Engineer: This site on an orphan protein from Gammaproteobacteria mixes greasy side chains with acids, amides and exposed loop backbone. How does a binder cover the nonpolar parts without stranding the polar ones? Our minibinder has 63 residues in two helices.

Target sequence: MTQQQNSEAEKIELEHQAAKLFMRWYEHDTGKQIRHLWHNKPIKPDVSCRFEGARLDIEVAHLYGSEQEAMQILGRELSEQTRYELHQLQAVSDPHSRLLSALNRILASKASKHYKTKRVWLLIRNAHPAWSTDEIRALQHNIEVPVDHPFEQIWILGDFQGHTGIVQLYP

Starting binder: MSAAQIRAYIRTLRRRLRDTRRYVREERAADGNNSLTLRILIRHARFVEELIRPSQERLRAMQ

In silico complex, binder last:
């Protein structure tokens, strides 16, 4: 497999993992089961499942503090210049401000998407260790959910391994 | 960020790294050394390490 194909397999696994962790927390928090996860690559939404006897589609995004950090998490090779920029960013910037800006940008970007299916949720998995569910809840009033978007519900998984819970951003 | 804020951040990152390293060990034990999940976890642990190092350097430069 090429380096591109290996990166694609890892993206699929990341999206699959995010959905599985979310489904576990959703059942924990609501008592309702979501089951039978499958991945739709290259077709959007990224994953599908069964919820209350019907198909539910889930679009997955990962929250990180910058594009350089995203490249790192996705296993992309970093140039010396990118590595230098990442080191400088991490040494001096406020990670909470960066993460809030990144989250609002993801929400704006995803809100502009159109899906052929009727039931789609957005799941954002936080990949940055500076935040967990508690920090996200404390900053929830600063999270800008666009007025117009295609999602029935919007959720964030508070930490990468799914140990701190989920937060509903919409409705 | 103040020195106190950087120290608190480093403490959080160290806790996250310890947890991620535990998950690496658990995944290796469960699914072996060639797991795609294992590779992702190892990369995430390295990502957390890369956040700690510059923060430690900044703290030392401040006193």
């Amino acid at each position: 497999m090429t380096q591109q194909q290996n990166s694609e397999a890892e993206k699929i696994e990341l999206e699959h993992q995010a959905a599985k962790l979310f489904m576990r927390w959703y059942e924990h928090d609501t008592g309702k089961q979501i089951r039978h996860l499958w991945h739709n690559k290259p077709i959007k939404p990224d994953v599908s499942c069964r919820f209350e006897g019907a198909r539910l589609d889930i679009e997955v995004a990962h929250l990180y503090g910058s594009e350089q950090e995203a490249m790192q998490i996705l296993g992309r090779e970093l140039s010396e210049q990118t590595r230098y920029e990442l080191h400088q960013l991490q040494a001096v910037s406020d990670p909470h401000s960066r993460l809030l800006s990144a989250l609002n940008r993801i929400l704006a970007s995803k809100a502009s998407k159109h899906y052929k299916t009727k039931r789609v949720w957005l799941l954002i998995r936080n990949a940055h260790p500076a935040w967990s569910t508690d920090e996200i809840r404390a900053l929830q009033h600063n999270i800008e959910v666009p007025v117009d978007h295609p999602f029935e519900q919007i959720w964030i998984l508070g930490d990468f391994q799914g140990h701190t819970g989920i937060v509903q951003l919409y409705p | 960020m103040s020195a106190a804020q950087i120290r608190a951040y480093i403490r959080t990152l160290r806790r996250r790294l310890r947890d991620t390293r535990r998950y690496v060990r658990e995944e290796r034990a469960a699914d072996g050394n060639n797991s795609l999940t294992l590779r992702i976890l190892i990369r995430h642990a390295r990502f957390v390490e890369e956040l700690i190092r510059p923060s430690q350097e900044r703290l030392r430069a401040m006193q």

Analyst: It has to match both shape and polarity along the surface. All structures and binding effects here are modelled estimates, untested by experiment. Each candidate is compared with the parent sequence, the best design so far.

Engineer: How does the swap P54L, in the binder's second helix, alter recognition of the target?

Analyst: Predicted recognition is about unchanged, so the parent sequence stays. Proline rests against target H87, Q90 and A91, while leucine reaches only H87. Leucine generally suits a helix better, which may offset the lost contacts.

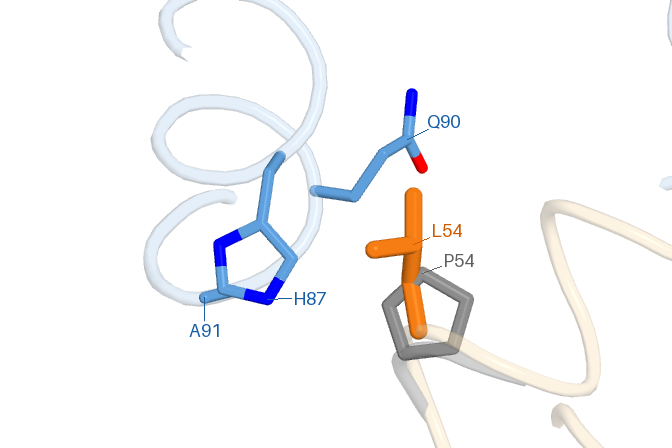
P54L beside target H87, Q90 and A91, with the old side chain gray, the new one orange and target residues blue. Here and below, any dashes link polar atoms that lie close in one sampled model; the discussion ignores those that don't recur across predictions.

Engineer: Would R16H, in the first helix, hurt how this binder sticks?

Analyst: Yes, it's predicted to hurt badly. Binder R16 lies against target P129 and hydrogen-bonds to its backbone. With histidine, no reliable binding arrangement emerges. The shorter, mostly neutral side chain probably cannot replace arginine's reach and charge.

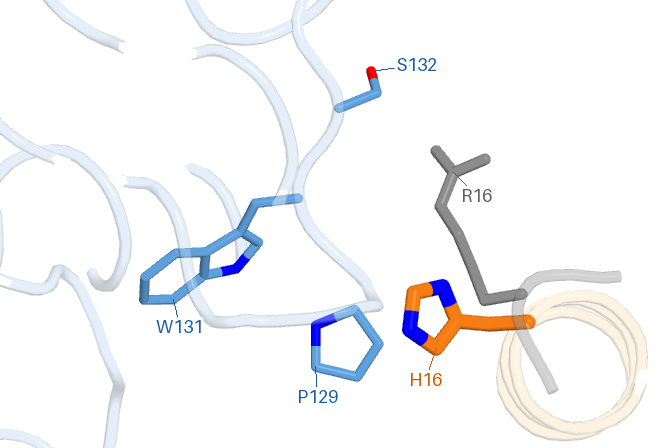
R16H near target P129, W131 and S132.

Engineer: Any binding benefit from R16V+E50Y?

Analyst: None, the pair is a large predicted liability. Valine cannot make arginine's hydrogen bond, while binder E50 only grazes target Q72 and Q90 to begin with. The complex is again too uncertain to interpret. I suspect position 16, but tyrosine could contribute.

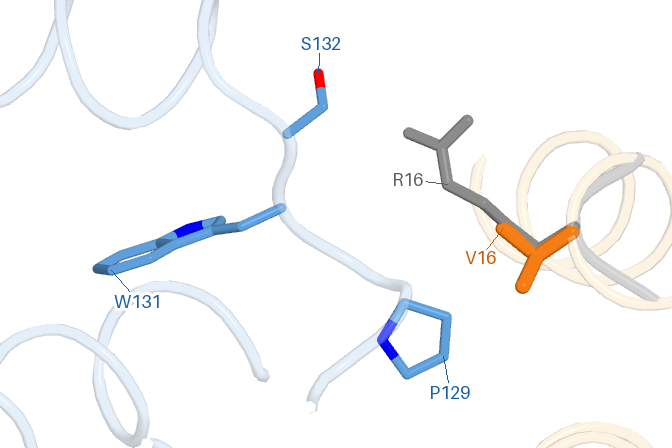
R16V laid onto the parent sequence's pose, near target P129, W131 and S132.

Engineer: How does L41Y+F47L fare against the parent sequence?

Analyst: It fares better in the model and becomes the parent sequence. In the second helix, L41 hardly reaches target Q161, whereas tyrosine lies against both F160 and Q161. L47 keeps phenylalanine's contacts with target E69, Q72 and I73 but gives up H128 and P129. Between them, binder H44 gains hydrogen bonds to target Q161 and the A127 backbone. The helix may seat better, though neither swap can take the credit alone.

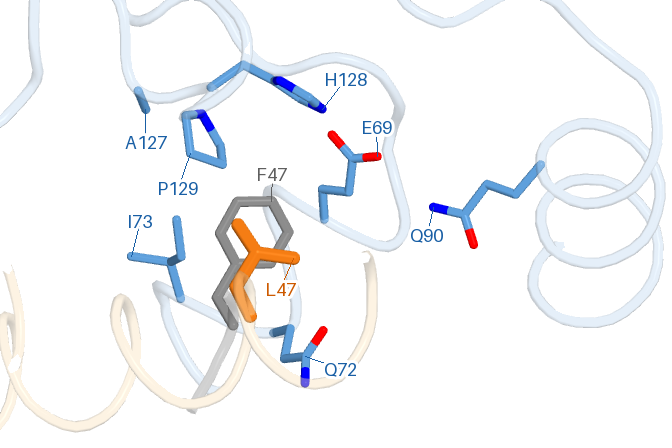
F47L among target E69, Q72, I73, H128 and P129.

Engineer: What happens to predicted affinity with R16K+R43F?

Analyst: It holds steady, and neither swap is kept. Lysine trades arginine's hydrogen bonds to target P129 and S132 for contact with A130. Binder R43 loses its salt bridge to target E10 and its bond to the I73 backbone, with phenylalanine settling on Q72 and G75. New packing by binder L36, H44 and L47 may compensate.

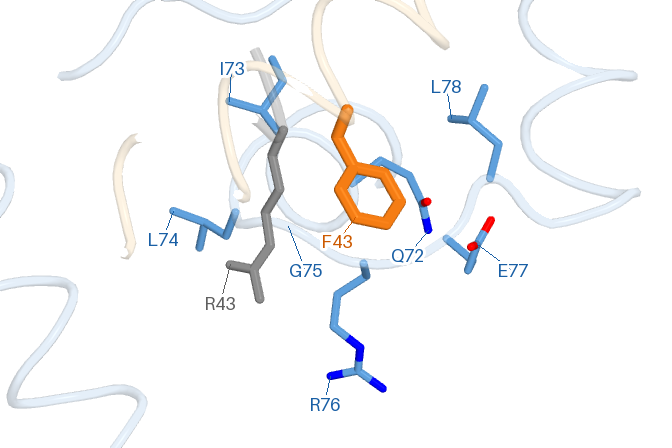
R43F beside target Q72, I73 and G75.

Engineer: How does R16K+R58K alter recognition?

Analyst: Predicted recognition worsens. K16 still touches target P129 but loses both hydrogen bonds. Near the binder's C-terminus, position 58 switches its backbone partner from target S93 to A91. Both charges survive, so arginine's length and multiple donors may matter, but I can't divide the loss between the swaps.

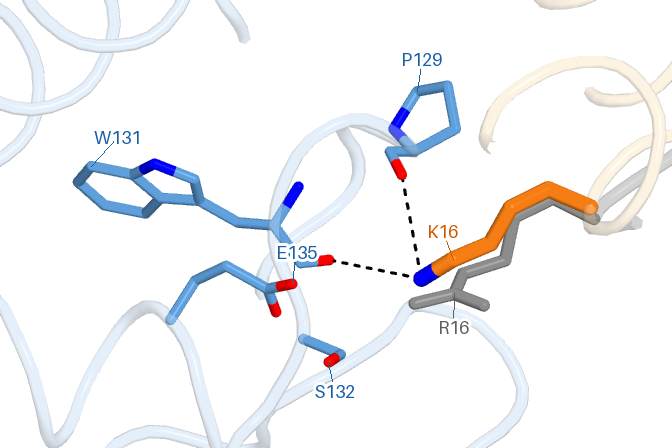
R16K near target P129, S132 and E135.

Engineer: Would R16K+L47I hurt binding?

Analyst: Yes, the predicted loss is large. K16 again lacks arginine's bonds, and I47 keeps target Q72 and I73 but loses E69. Hydrogen bonds from binder T37 to target E13 and binder H44 to target Q161 also disappear. Isoleucine branches close to the backbone and may disturb the helix's fit, although it isn't tested alone.

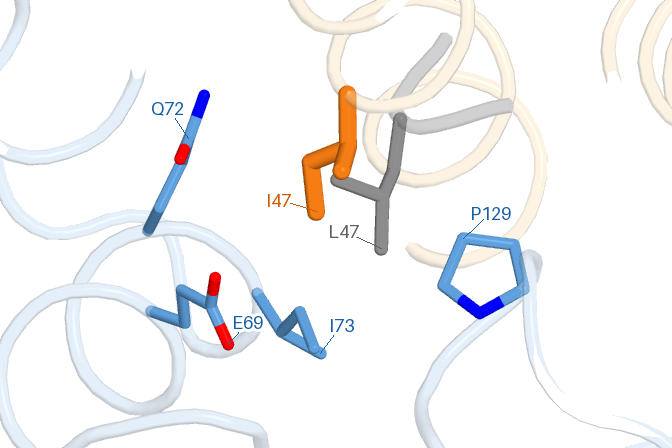
L47I beside target E69, Q72 and I73.

Engineer: Any benefit from R43F by itself?

Analyst: No predicted benefit, no harm. The bonds to target E10 and I73 give way to packing on G75, R76 and E77. The binder shifts, gaining contacts through its second helix and losing some through its first, apparently an even trade.

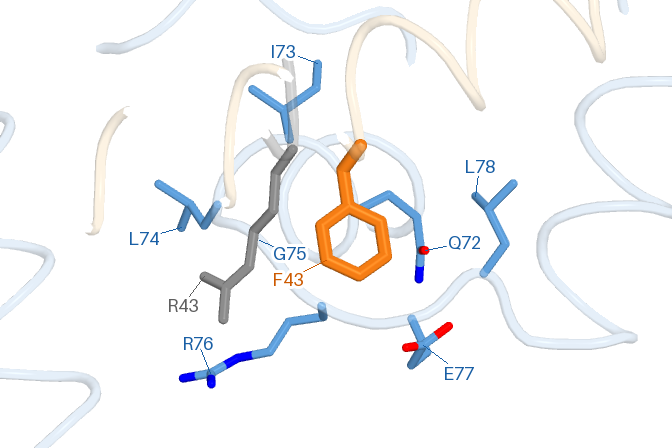
R43F near target I73, G75, R76 and E77.

Engineer: How does R39Q fare?

Analyst: About equally, by prediction, so R39 stays. Its salt bridge to target E10 dwindles to a glancing contact with glutamine. That ion pair seems to add little, as is common when water competes for the charges.

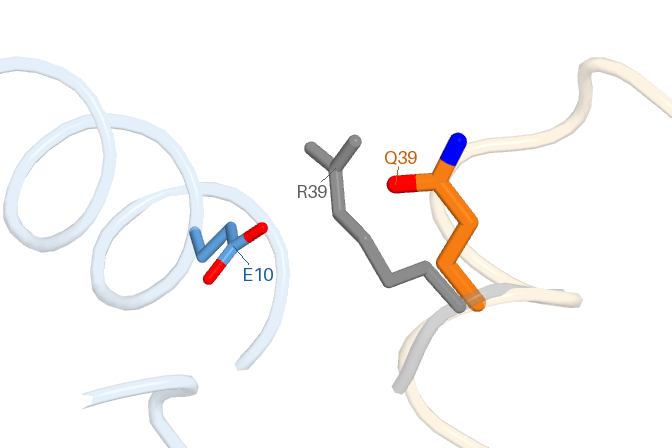
R39Q opposite target E10.

Engineer: Describe the change in predicted affinity from Y23W+L51E.

Analyst: It falls sharply. Tryptophan, in the first helix, touches target Q161 and H163 just as tyrosine does. Binder L51 sits on target H128 and P129; glutamate loses P129 and pairs with R98, but also approaches the acidic E69. Binder H44 loses both hydrogen bonds too. Charge repulsion is a plausible cause, though the bulkier tryptophan may share the blame.

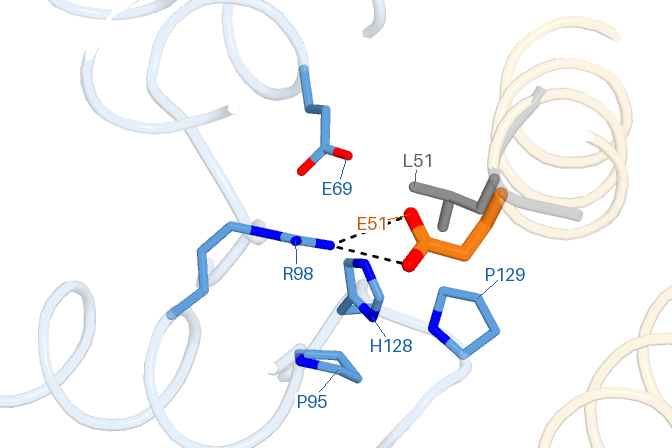
L51E among target E69, R98, H128 and P129.

Engineer: How does R16V+L36K alter recognition?

Analyst: Predicted recognition worsens greatly, with no trustworthy arrangement of the complex. Valine removes the donors that bind target P129 and S132, and lysine replaces a leucine resting on target E10 and E13. Both candidates containing V16 lose a defined pose, which points toward that swap without settling the effect of L36K.

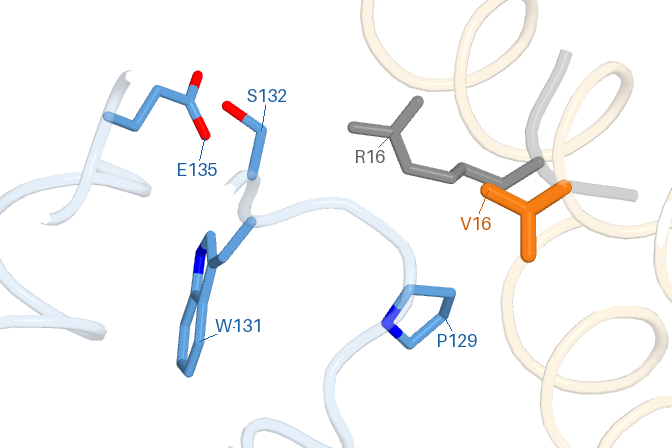
R16V near target P129, S132 and E135.

Engineer: Would P54L hurt on the current parent sequence, with Y41 and L47 present?

Analyst: No, it should help a great deal, and this candidate becomes the parent sequence. Here proline has no persistent target contact, while leucine packs against target Q90 and A91. Binder L36 also gains target L14, and binder R43 bonds to the target's L74 backbone, although the first helix loses packing on P129. Leucine restores a backbone NH that proline lacks and may steady the helix. Its earlier neutral result suggests that the gain depends on the swaps made since.

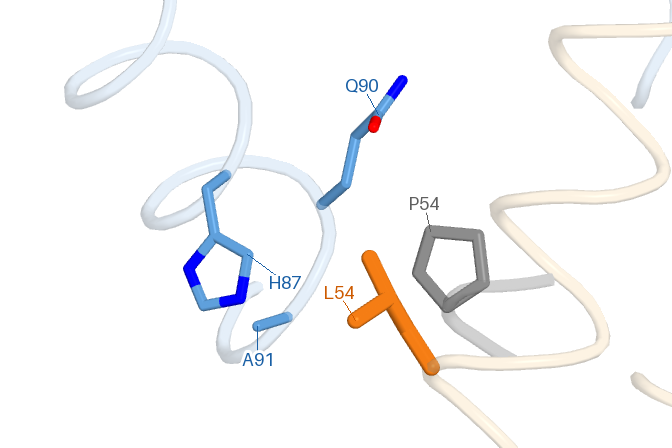
P54L beside target H87, Q90 and A91.

Engineer: Any benefit from T37R?

Analyst: None, it's a serious predicted liability. Threonine, early in the second helix, hydrogen-bonds to target Q17, while arginine merely leans on it. Binder L36 loses target L14 and binder H44 loses P129, despite some regained first-helix contacts. A small polar residue probably lets this end sit closer.

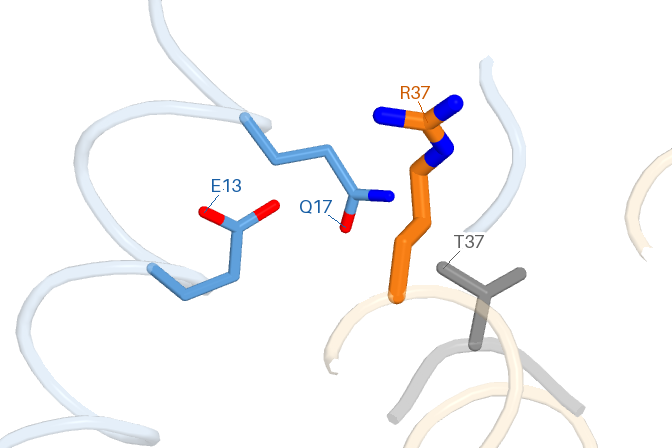
T37R beside target E13 and Q17.

Engineer: How does L51F fare?

Analyst: It fares worse in the model. Leucine touches target Q90, and phenylalanine adds E69, H128 and P129. However, binder L36 loses target L14 and binder R43 loses its bond to target L74. The ring may gain local contact at the expense of the whole helix's fit.

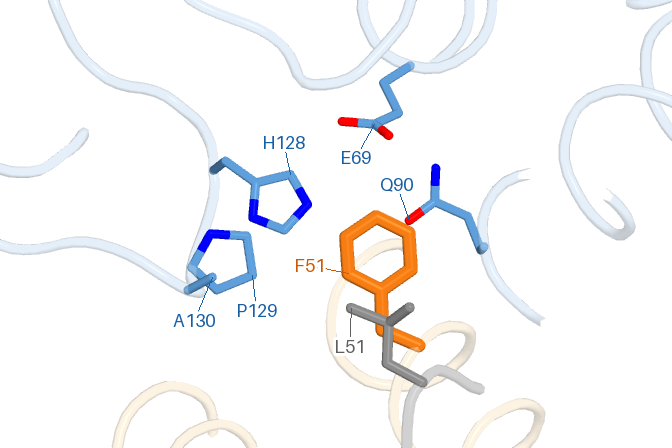
L51F among target E69, Q90, H128 and P129.

Engineer: What does R43Q do to predicted affinity?

Analyst: It holds steady, so the parent sequence stays. Arginine bonds to the backbone of target I73 and L74, whereas glutamine simply rests on Q72 and I73. Those hydrogen bonds look dispensable, consistent with the phenylalanine result.

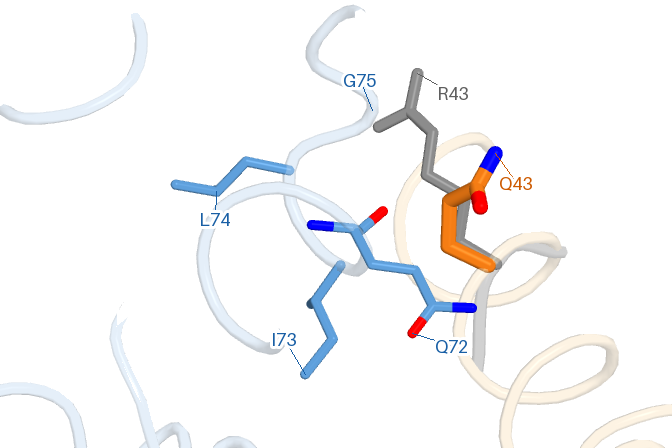
R43Q near target Q72, I73 and L74.

Engineer: How does R16K+R43Q alter recognition?

Analyst: Predicted recognition is about unchanged. In this parent sequence, R16 bonds to target S132 and forms a salt bridge with E135. Lysine loses the bridge but keeps S132 and touches A130, while Q43 behaves as before. A long, positive donor apparently suffices at position 16 here.

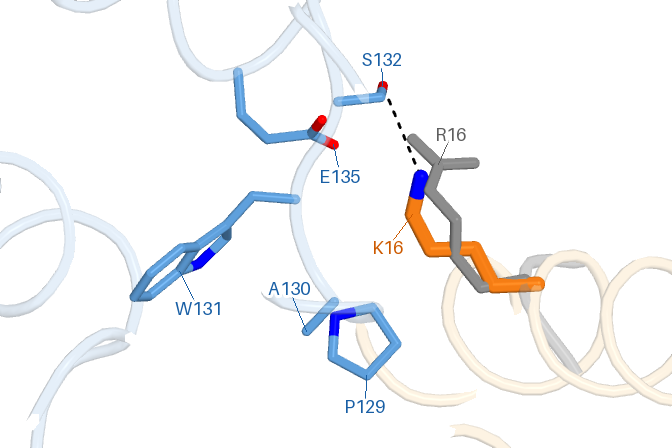
R16K near target A130, S132 and E135.

Engineer: Would Q5E hurt binding?

Analyst: No, the model suggests no real effect, and Q5 stays. Neither side chain at this spot early in the first helix makes lasting contact with the target, so the added charge probably just faces water.

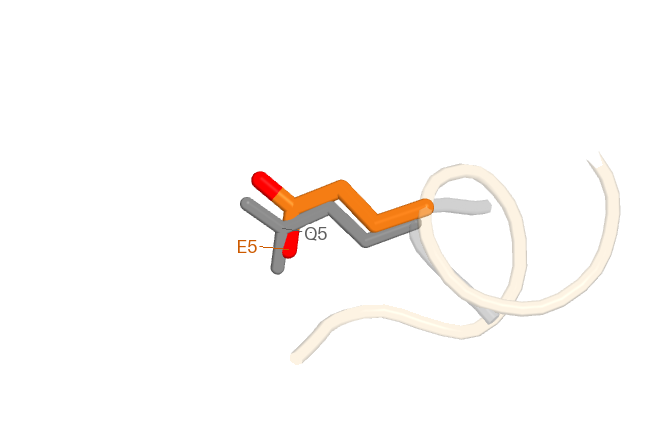
Q5E, with no target residue close enough to be drawn.

Engineer: Any benefit from Y9K+R43E?

Analyst: None, the predicted loss is large. Binder Y9 gives up packing on target P95, and lysine bonds to the backbone of Q90 and A91 instead. E43 loses arginine's backbone bonds and pairs with target R83. The binder shifts, breaking R16's links to target S132 and E135 and H44's to A127. The new polar partners may draw it out of position, but either swap could be responsible.

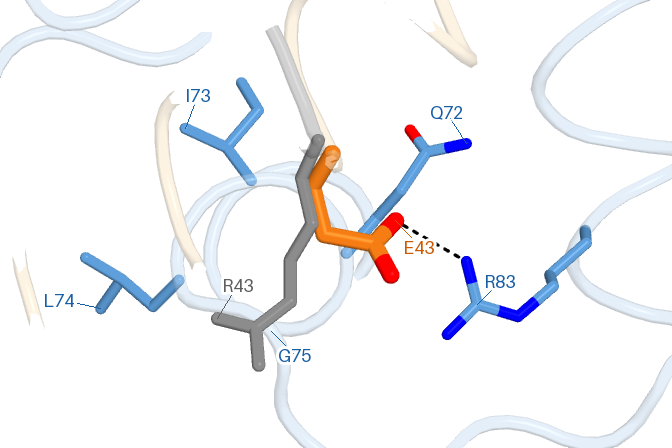
R43E near target I73, L74, G75 and R83.

Engineer: Which design comes out best overall?

Analyst: The one carrying L41Y+F47L+P54L, which has a confidently modelled interface and is predicted to bind far better than the start.

Final binder: MSAAQIRAYIRTLRRRLRDTRRYVREERAADGNNSLTLRIYIRHARLVEELIRLSQERLRAMQ

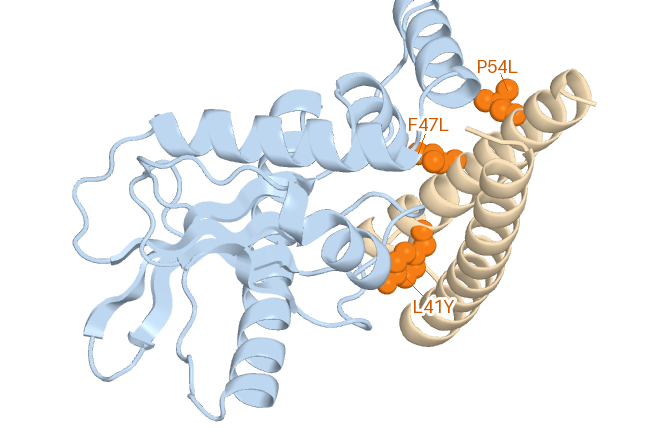
The final complex, with the target pale blue, the binder pale orange and side chains that differ from the start as orange spheres.

Engineer: So what does this target want from a binder?

Analyst: The predictions favor a closely seated second helix. On it, binder L36 and I40 cover target L14, I40 and Y41 meet F160, and H44, L47 and V48 gather around P129, with H44 bonding to the A127 backbone. Only the Y41 and L47 pair is tested, and I40, H44 and V48 are never varied. With that pair present, leucine is favored over proline at binder position 54, against target Q90 and A91.

They also favor a small hydrogen-bonding residue at binder position 37, leucine at 51, and a long positive side chain at 16 facing target S132 and E135, with arginine the safer choice. Binder positions 5, 39 and 43 tolerate the single swaps tried. The predictions argue against histidine at 16, arginine at 37 and phenylalanine at 51. Valine at 16, isoleucine at 47, lysine at 9 or 58 and glutamate at 43 or 51 are also suspect, though each appears only alongside another swap.